An isoleucine at the end of a helix, its greasy side chain lying where the helix gives way to a loop, marks the site considered here. The target is a Uma2 family endonuclease from the PVC group of bacteria, possibly a single domain of the protein, and the binder is a nanobody of 120 residues. The structures are models, and every change in binding comes from prediction, not from experiment.

Target sequence: MPSLLDKEPVRRAALKVTVDQYHAMGAAGVISERTELLRGVIVEKMGKSPLHSCACQIIHDLMLAIIPTGLQLRRGQPITLEDSEPEPDLALVEGGPADFLHRHPSSALLVVEVAVSSEDLDREKAAIYASGGIPEYWLVLPAERRVEVHLAPQNGAYTTVRPLGEAEALQPAALPGTSIPVRSILPP

Starting nanobody: QVQLQESGGGLVQPGGSLRLSCTASESISSFLIMGWYRQISGKERELVARIWSANGRTDYSDSVKGRFTITRDNTKNTVYLQMNSLKRGDTAVYYCNALGILRDRLQHIWGQGTQVTVSS

With residues numbered sequentially along each chain, that isoleucine is the target's Ile66. In the starting model it meets Ile33 of the nanobody's CDR1 and Trp52 of CDR2. The rest of CDR2 lies mainly along the target loop from Ile67 to Thr69, while CDR3 reaches Leu62 and Ala65 in the helix and Ile180, Pro181 and Arg183 near the C terminus. Each step mutates the nanobody and is compared with the template, the best design up to that point.

The first step combines Ala54 to Asn in CDR2 with Ile101 to Val in CDR3, and predicted binding is much weaker. Ala54 had rested against the target's Gly177, and Ile101 against Ile180 and Pro181, but the variant has no reliable placement on the target. A larger, polar residue may crowd the glycine, or valine may fall short of the nonpolar patch; the pair does not separate these possibilities.

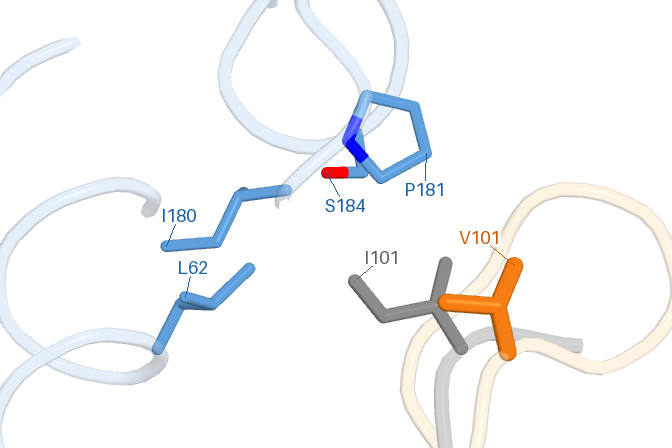
Ile101 to Val, laid onto the template's pose near Leu62, Ile180, Pro181 and Ser184, with the old side chain gray, the new one orange and target residues blue. The close-ups each come from a single predicted structure, whose polar contacts are dashed; a bond that most other predictions lack is treated as absent in the text.

Asn55 to Ser in CDR2, together with Leu99 to Val in CDR3, has a large positive predicted effect. Position 55 only grazes the target's Pro176 before and after. Leu99 had pressed against Ala65, whereas the shorter valine just brushes Ile66, and contacts appear elsewhere in CDR3: Ile101 reaches the target's Leu62, and Leu106 reaches Ala65. Less bulk at 99 may let the loop settle closer to the helix, although neither mutation can be credited alone. Both enter the template.

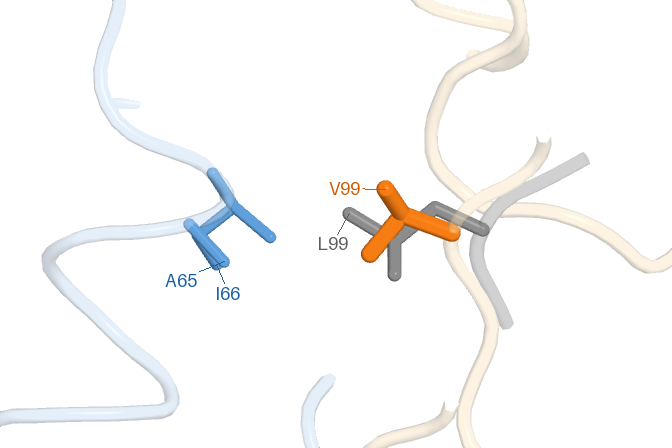
Leu99 to Val, beside the target's Ala65 and Ile66.

Changing Trp52 to Leu in CDR2 makes predicted binding far weaker. The tryptophan had covered the target's Ile66, Ile67 and Pro68 and hydrogen-bonded to the backbone of Ile66; with leucine, the model settles on no dependable arrangement. Leucine has neither the broad ring nor a side-chain hydrogen-bond donor, which probably explains the loss.

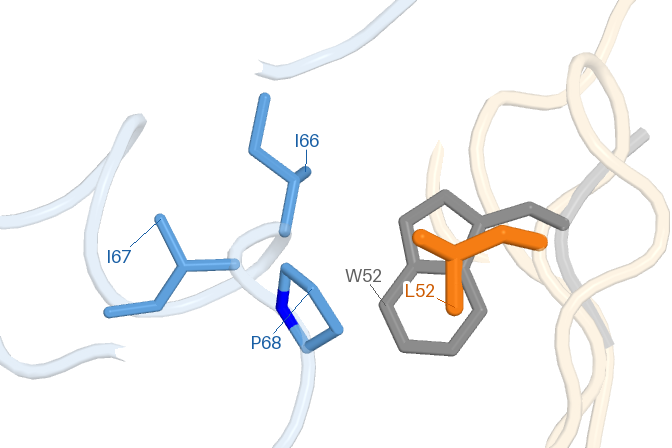
Trp52 to Leu, with the target's Ile66, Ile67 and Pro68.

The next step pairs Asp104 to Lys with Leu106 to Trp, both in CDR3, and the predicted effect is strongly negative. Asp104 had formed a salt bridge with the target's Arg183, and Leu106 had fitted against Leu62 and Ala65. The variant cannot be positioned with confidence. Lysine would face a like charge and tryptophan might be too large for its place on the helix, so either could be responsible.

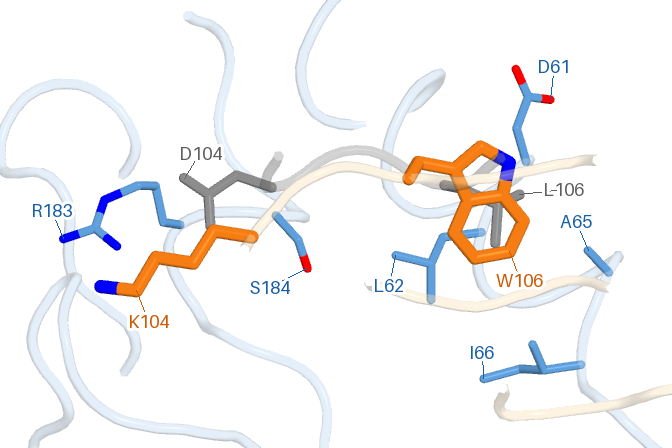
Leu106 to Trp and Asp104 to Lys, laid onto the template's pose near the target's Leu62, Ala65 and Arg183.

With Ile33 to Leu in CDR1 and Leu106 to Gly in CDR3, predicted binding falls sharply. Both original residues had touched the target helix, Ile33 at Ile66 and Leu106 at Leu62 and Ala65, and no trustworthy complex emerges without them. Glycine removes a nonpolar side chain and loosens the backbone, while leucine shifts the branch point at 33. Their shares of the loss are unknown.

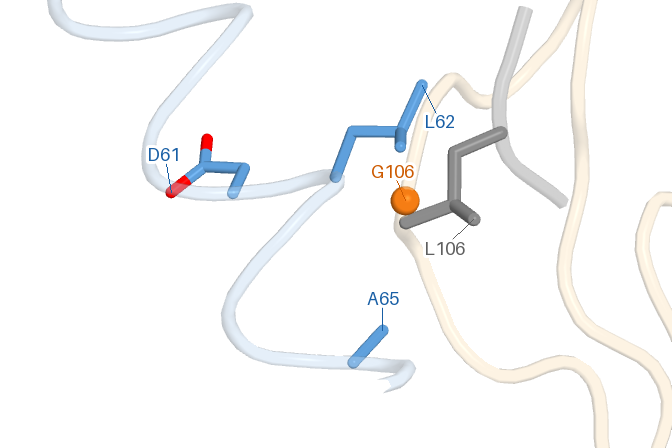
Leu106 to Gly, near the target's Asp61, Leu62 and Ala65.

Ile33 to Val, made alone, gives stronger predicted binding. Valine lies against the target's Ile66 just as isoleucine did, so the contacts do not explain the gain. It keeps the branch next to the backbone and is one carbon smaller, which may give an easier fit. Val33 is carried forward with Ser55 and Val99.

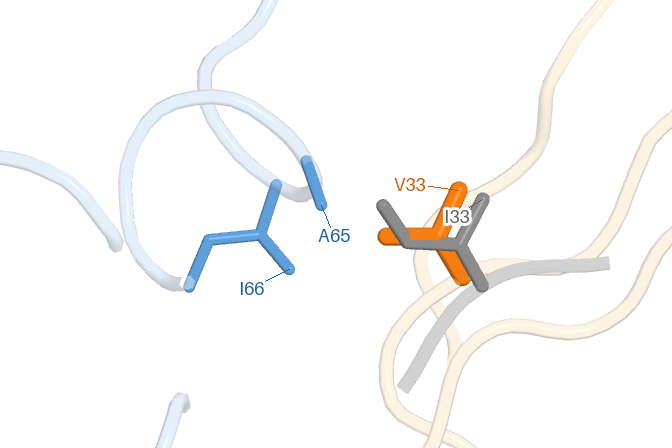
Ile33 to Val, beside the target's Ala65 and Ile66.

In CDR3, Ile101 to Tyr with Asp104 to Leu has a large negative predicted effect. In the template, Ile101 sits among the target's Leu62, Ile180, Pro181 and Ser184, and Asp104 pairs with Arg183. The variant's binding mode is uncertain. An aromatic ring may not fit where isoleucine does, and leucine cannot form the salt bridge, but the two changes are confounded.

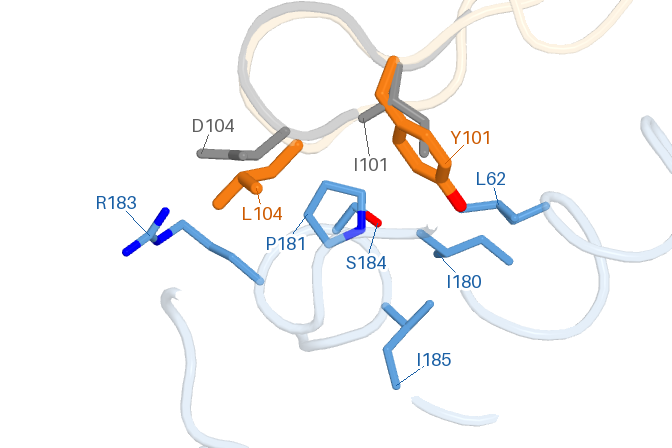
Ile101 to Tyr and Asp104 to Leu, laid onto the template's pose near the target's Leu62, Ile180, Pro181 and Arg183.

Leu102 to Ile, also in CDR3, leaves predicted binding essentially unchanged. Neither side chain makes a consistent contact with the target, so exchanging these isomers plausibly matters little. The template keeps leucine.

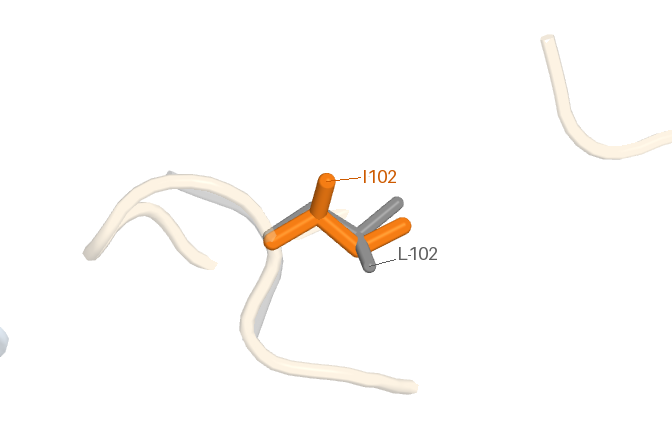
Leu102 to Ile, with no target residue close enough to be drawn.

Trp52 to Leu is then made on the template that carries Val33, and predicted binding is much weaker. Leucine still touches the target's Pro68 but loses both the nonpolar contact with Ile66 and the hydrogen bond to its backbone. The nanobody's Arg50 gains a hydrogen bond to the backbone of Ala65, which evidently does not make up for the missing ring.

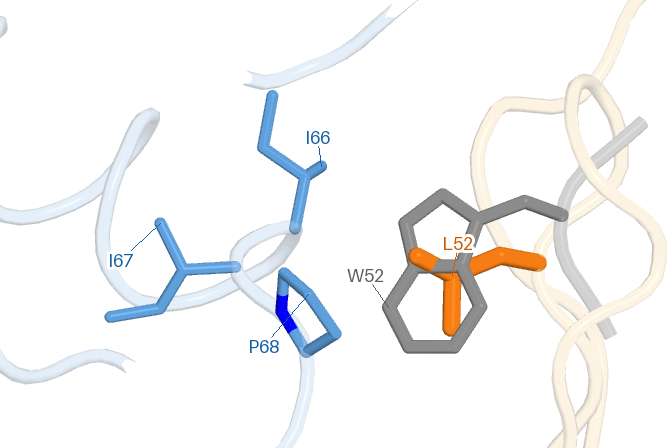
Trp52 to Leu, next to the target's Ile66, Ile67 and Pro68.

For Asp59 to Asn in CDR2, the predicted effect is large and negative. Aspartate had lain against the target's Pro68 and Thr69, hydrogen-bonding to both the side chain and the backbone of the threonine. Asparagine stays on Thr69 and keeps the side-chain bond, but loses the backbone bond and the contact with Pro68. The two residues are nearly the same size, which suggests that the carboxylate, with both oxygens able to accept hydrogen bonds, is what suits this loop.

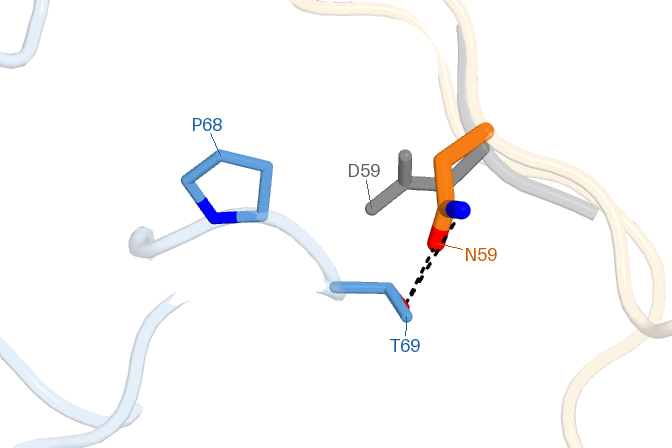
Asp59 to Asn, with the target's Pro68 and Thr69.

Met34 to Val in CDR1, combined with Trp52 to Leu, weakens predicted binding. Position 34 has no lasting contact with the target in either form. Leu52 here reaches both Ile66 and Pro68, and Arg50 again bonds to the backbone of Ala65, yet the hydrogen bond from position 52 to Ile66 is absent. The loss is milder than with Leu52 alone, perhaps through an indirect effect of Val34, but nonpolar contact apparently does not replace all that tryptophan provides.

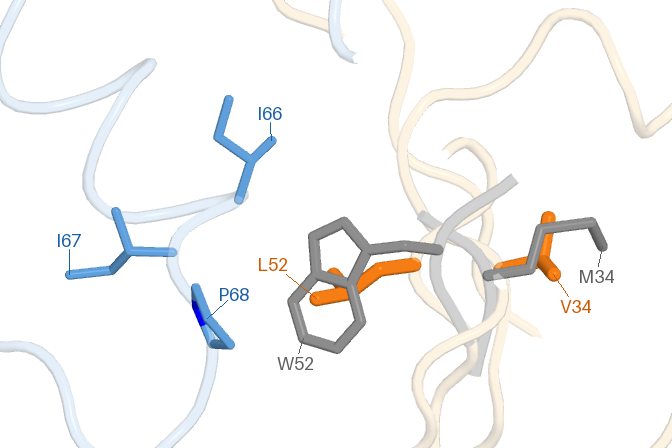
Trp52 to Leu and Met34 to Val, with the target's Ile66, Ile67 and Pro68.

When Val33 to Leu accompanies Ile101 to Val, predicted binding is far weaker. Leu33 remains against the target's Ile66, but Val101 retains only Pro181, giving up Leu62, Ile180 and Ser184. This points to valine being too short to span the patch. Leu33 may contribute too, since each of these mutations has appeared in another unfavorable pair and neither has been made alone.

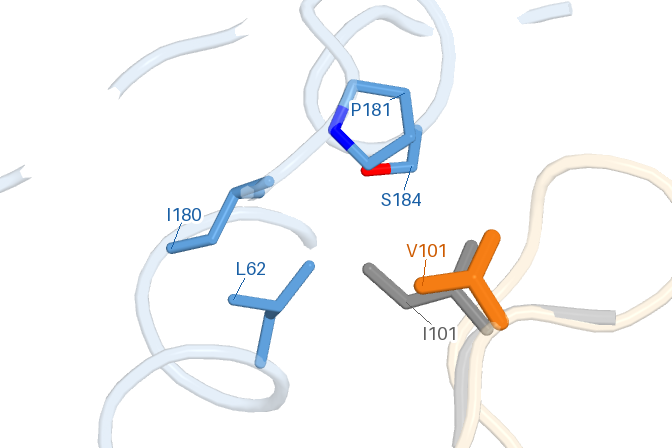
Ile101 to Val, among the target's Leu62, Ile180, Pro181 and Ser184.

Arg57 to Glu in CDR2 has a negative predicted effect. Arginine had run along the target's Pro68 and donated a hydrogen bond to the backbone of Thr69. The shorter glutamate cannot donate that bond and only skims the proline, and the nanobody's Asp59 loses its close packing against Thr69. A second negative charge near Asp59 may unsettle this part of the interface.

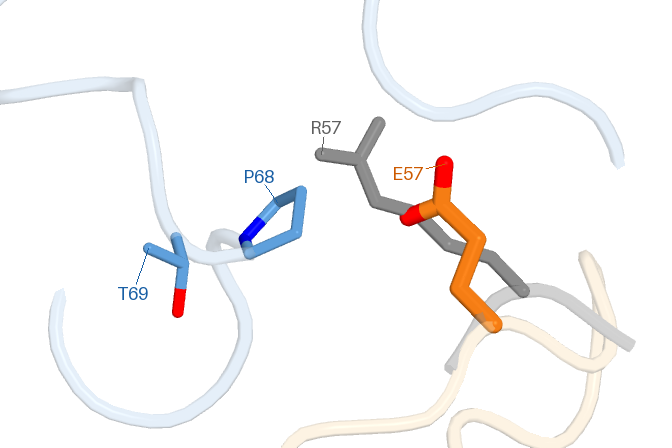
Arg57 to Glu, beside the target's Pro68 and Thr69.

Predicted binding drops steeply with Val99 to Phe in CDR3. Valine had made only light contact with the target's Ala65 and Ile66, and phenylalanine leaves the complex without a well-defined arrangement. Together with the earlier move from leucine to valine, this suggests that there is little room here and that bulk holds CDR3 off the helix.

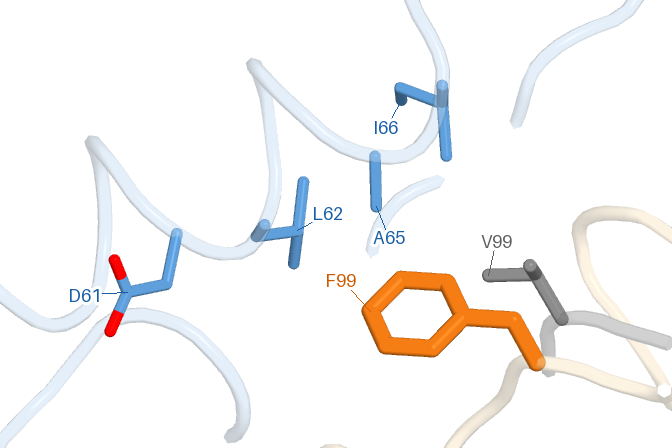
Val99 to Phe, near the target's Leu62, Ala65 and Ile66.

Asp59 to Tyr has a strongly negative predicted effect. Tyrosine touches the target's Thr69 but makes none of aspartate's hydrogen bonds and misses Pro68. The nanobody's Trp52 also stops packing against Ile66, while Arg50 picks up the backbone of Ala65, so the ring seems to displace its neighbors. As with asparagine, the loss is consistent with a need for the carboxylate.

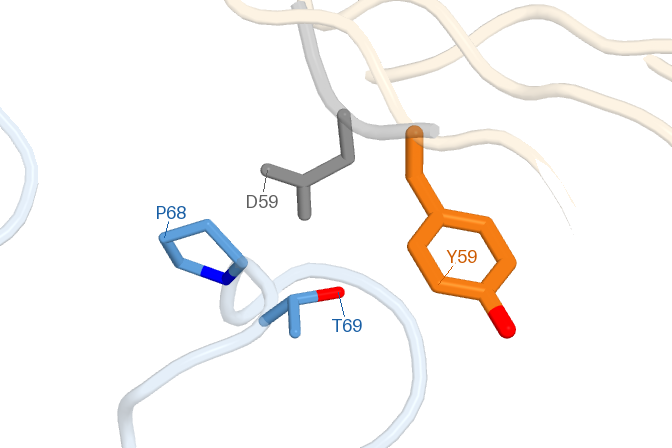
Asp59 to Tyr, with the target's Pro68 and Thr69.

The best design overall carries Ile33 to Val, Asn55 to Ser and Leu99 to Val. Its predicted binding is much stronger than that of the starting nanobody, and its interface is modelled with confidence. In that model the nanobody's Leu32 also meets Ile66, and Arg105 hydrogen-bonds to the backbone of the target's Arg183 and Leu186.

Final nanobody: QVQLQESGGGLVQPGGSLRLSCTASESISSFLVMGWYRQISGKERELVARIWSASGRTDYSDSVKGRFTITRDNTKNTVYLQMNSLKRGDTAVYYCNAVGILRDRLQHIWGQGTQVTVSS

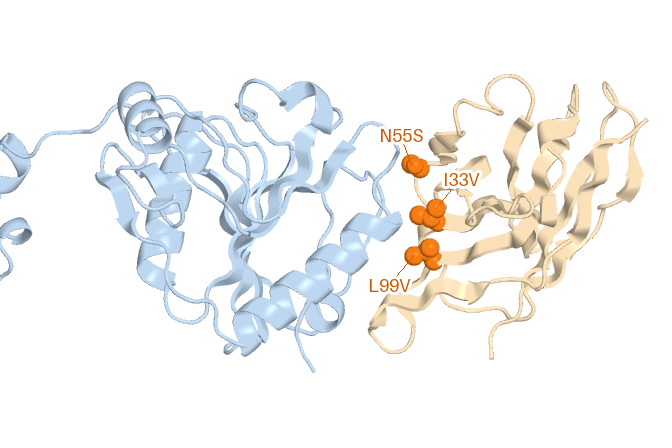
The whole final complex, with the target pale blue, the nanobody pale orange and the side chains that differ from the start as orange spheres.

For this target, the predictions favor a binder that covers Ile66 with compact nonpolar side chains and hydrogen-bonds to the loop beyond it. The clearest preferences in the nanobody are tryptophan at 52, for its broad ring and its bond to the target's Ile66 backbone, and aspartate at 59, for the target's Thr69. Arginine at 57 supports the same loop, and small, branched valines suit 33 and 99. On the less direct evidence of paired mutations, CDR3 is best served by isoleucine at 101 between the target's Leu62 and Pro181, leucine at 106 against the helix, and an acidic residue at 104 facing Arg183. The predictions argue against bulk at 99, a negative charge at 57, and any trade of Trp52 or Asp59 that keeps some contact but sacrifices the backbone hydrogen bond.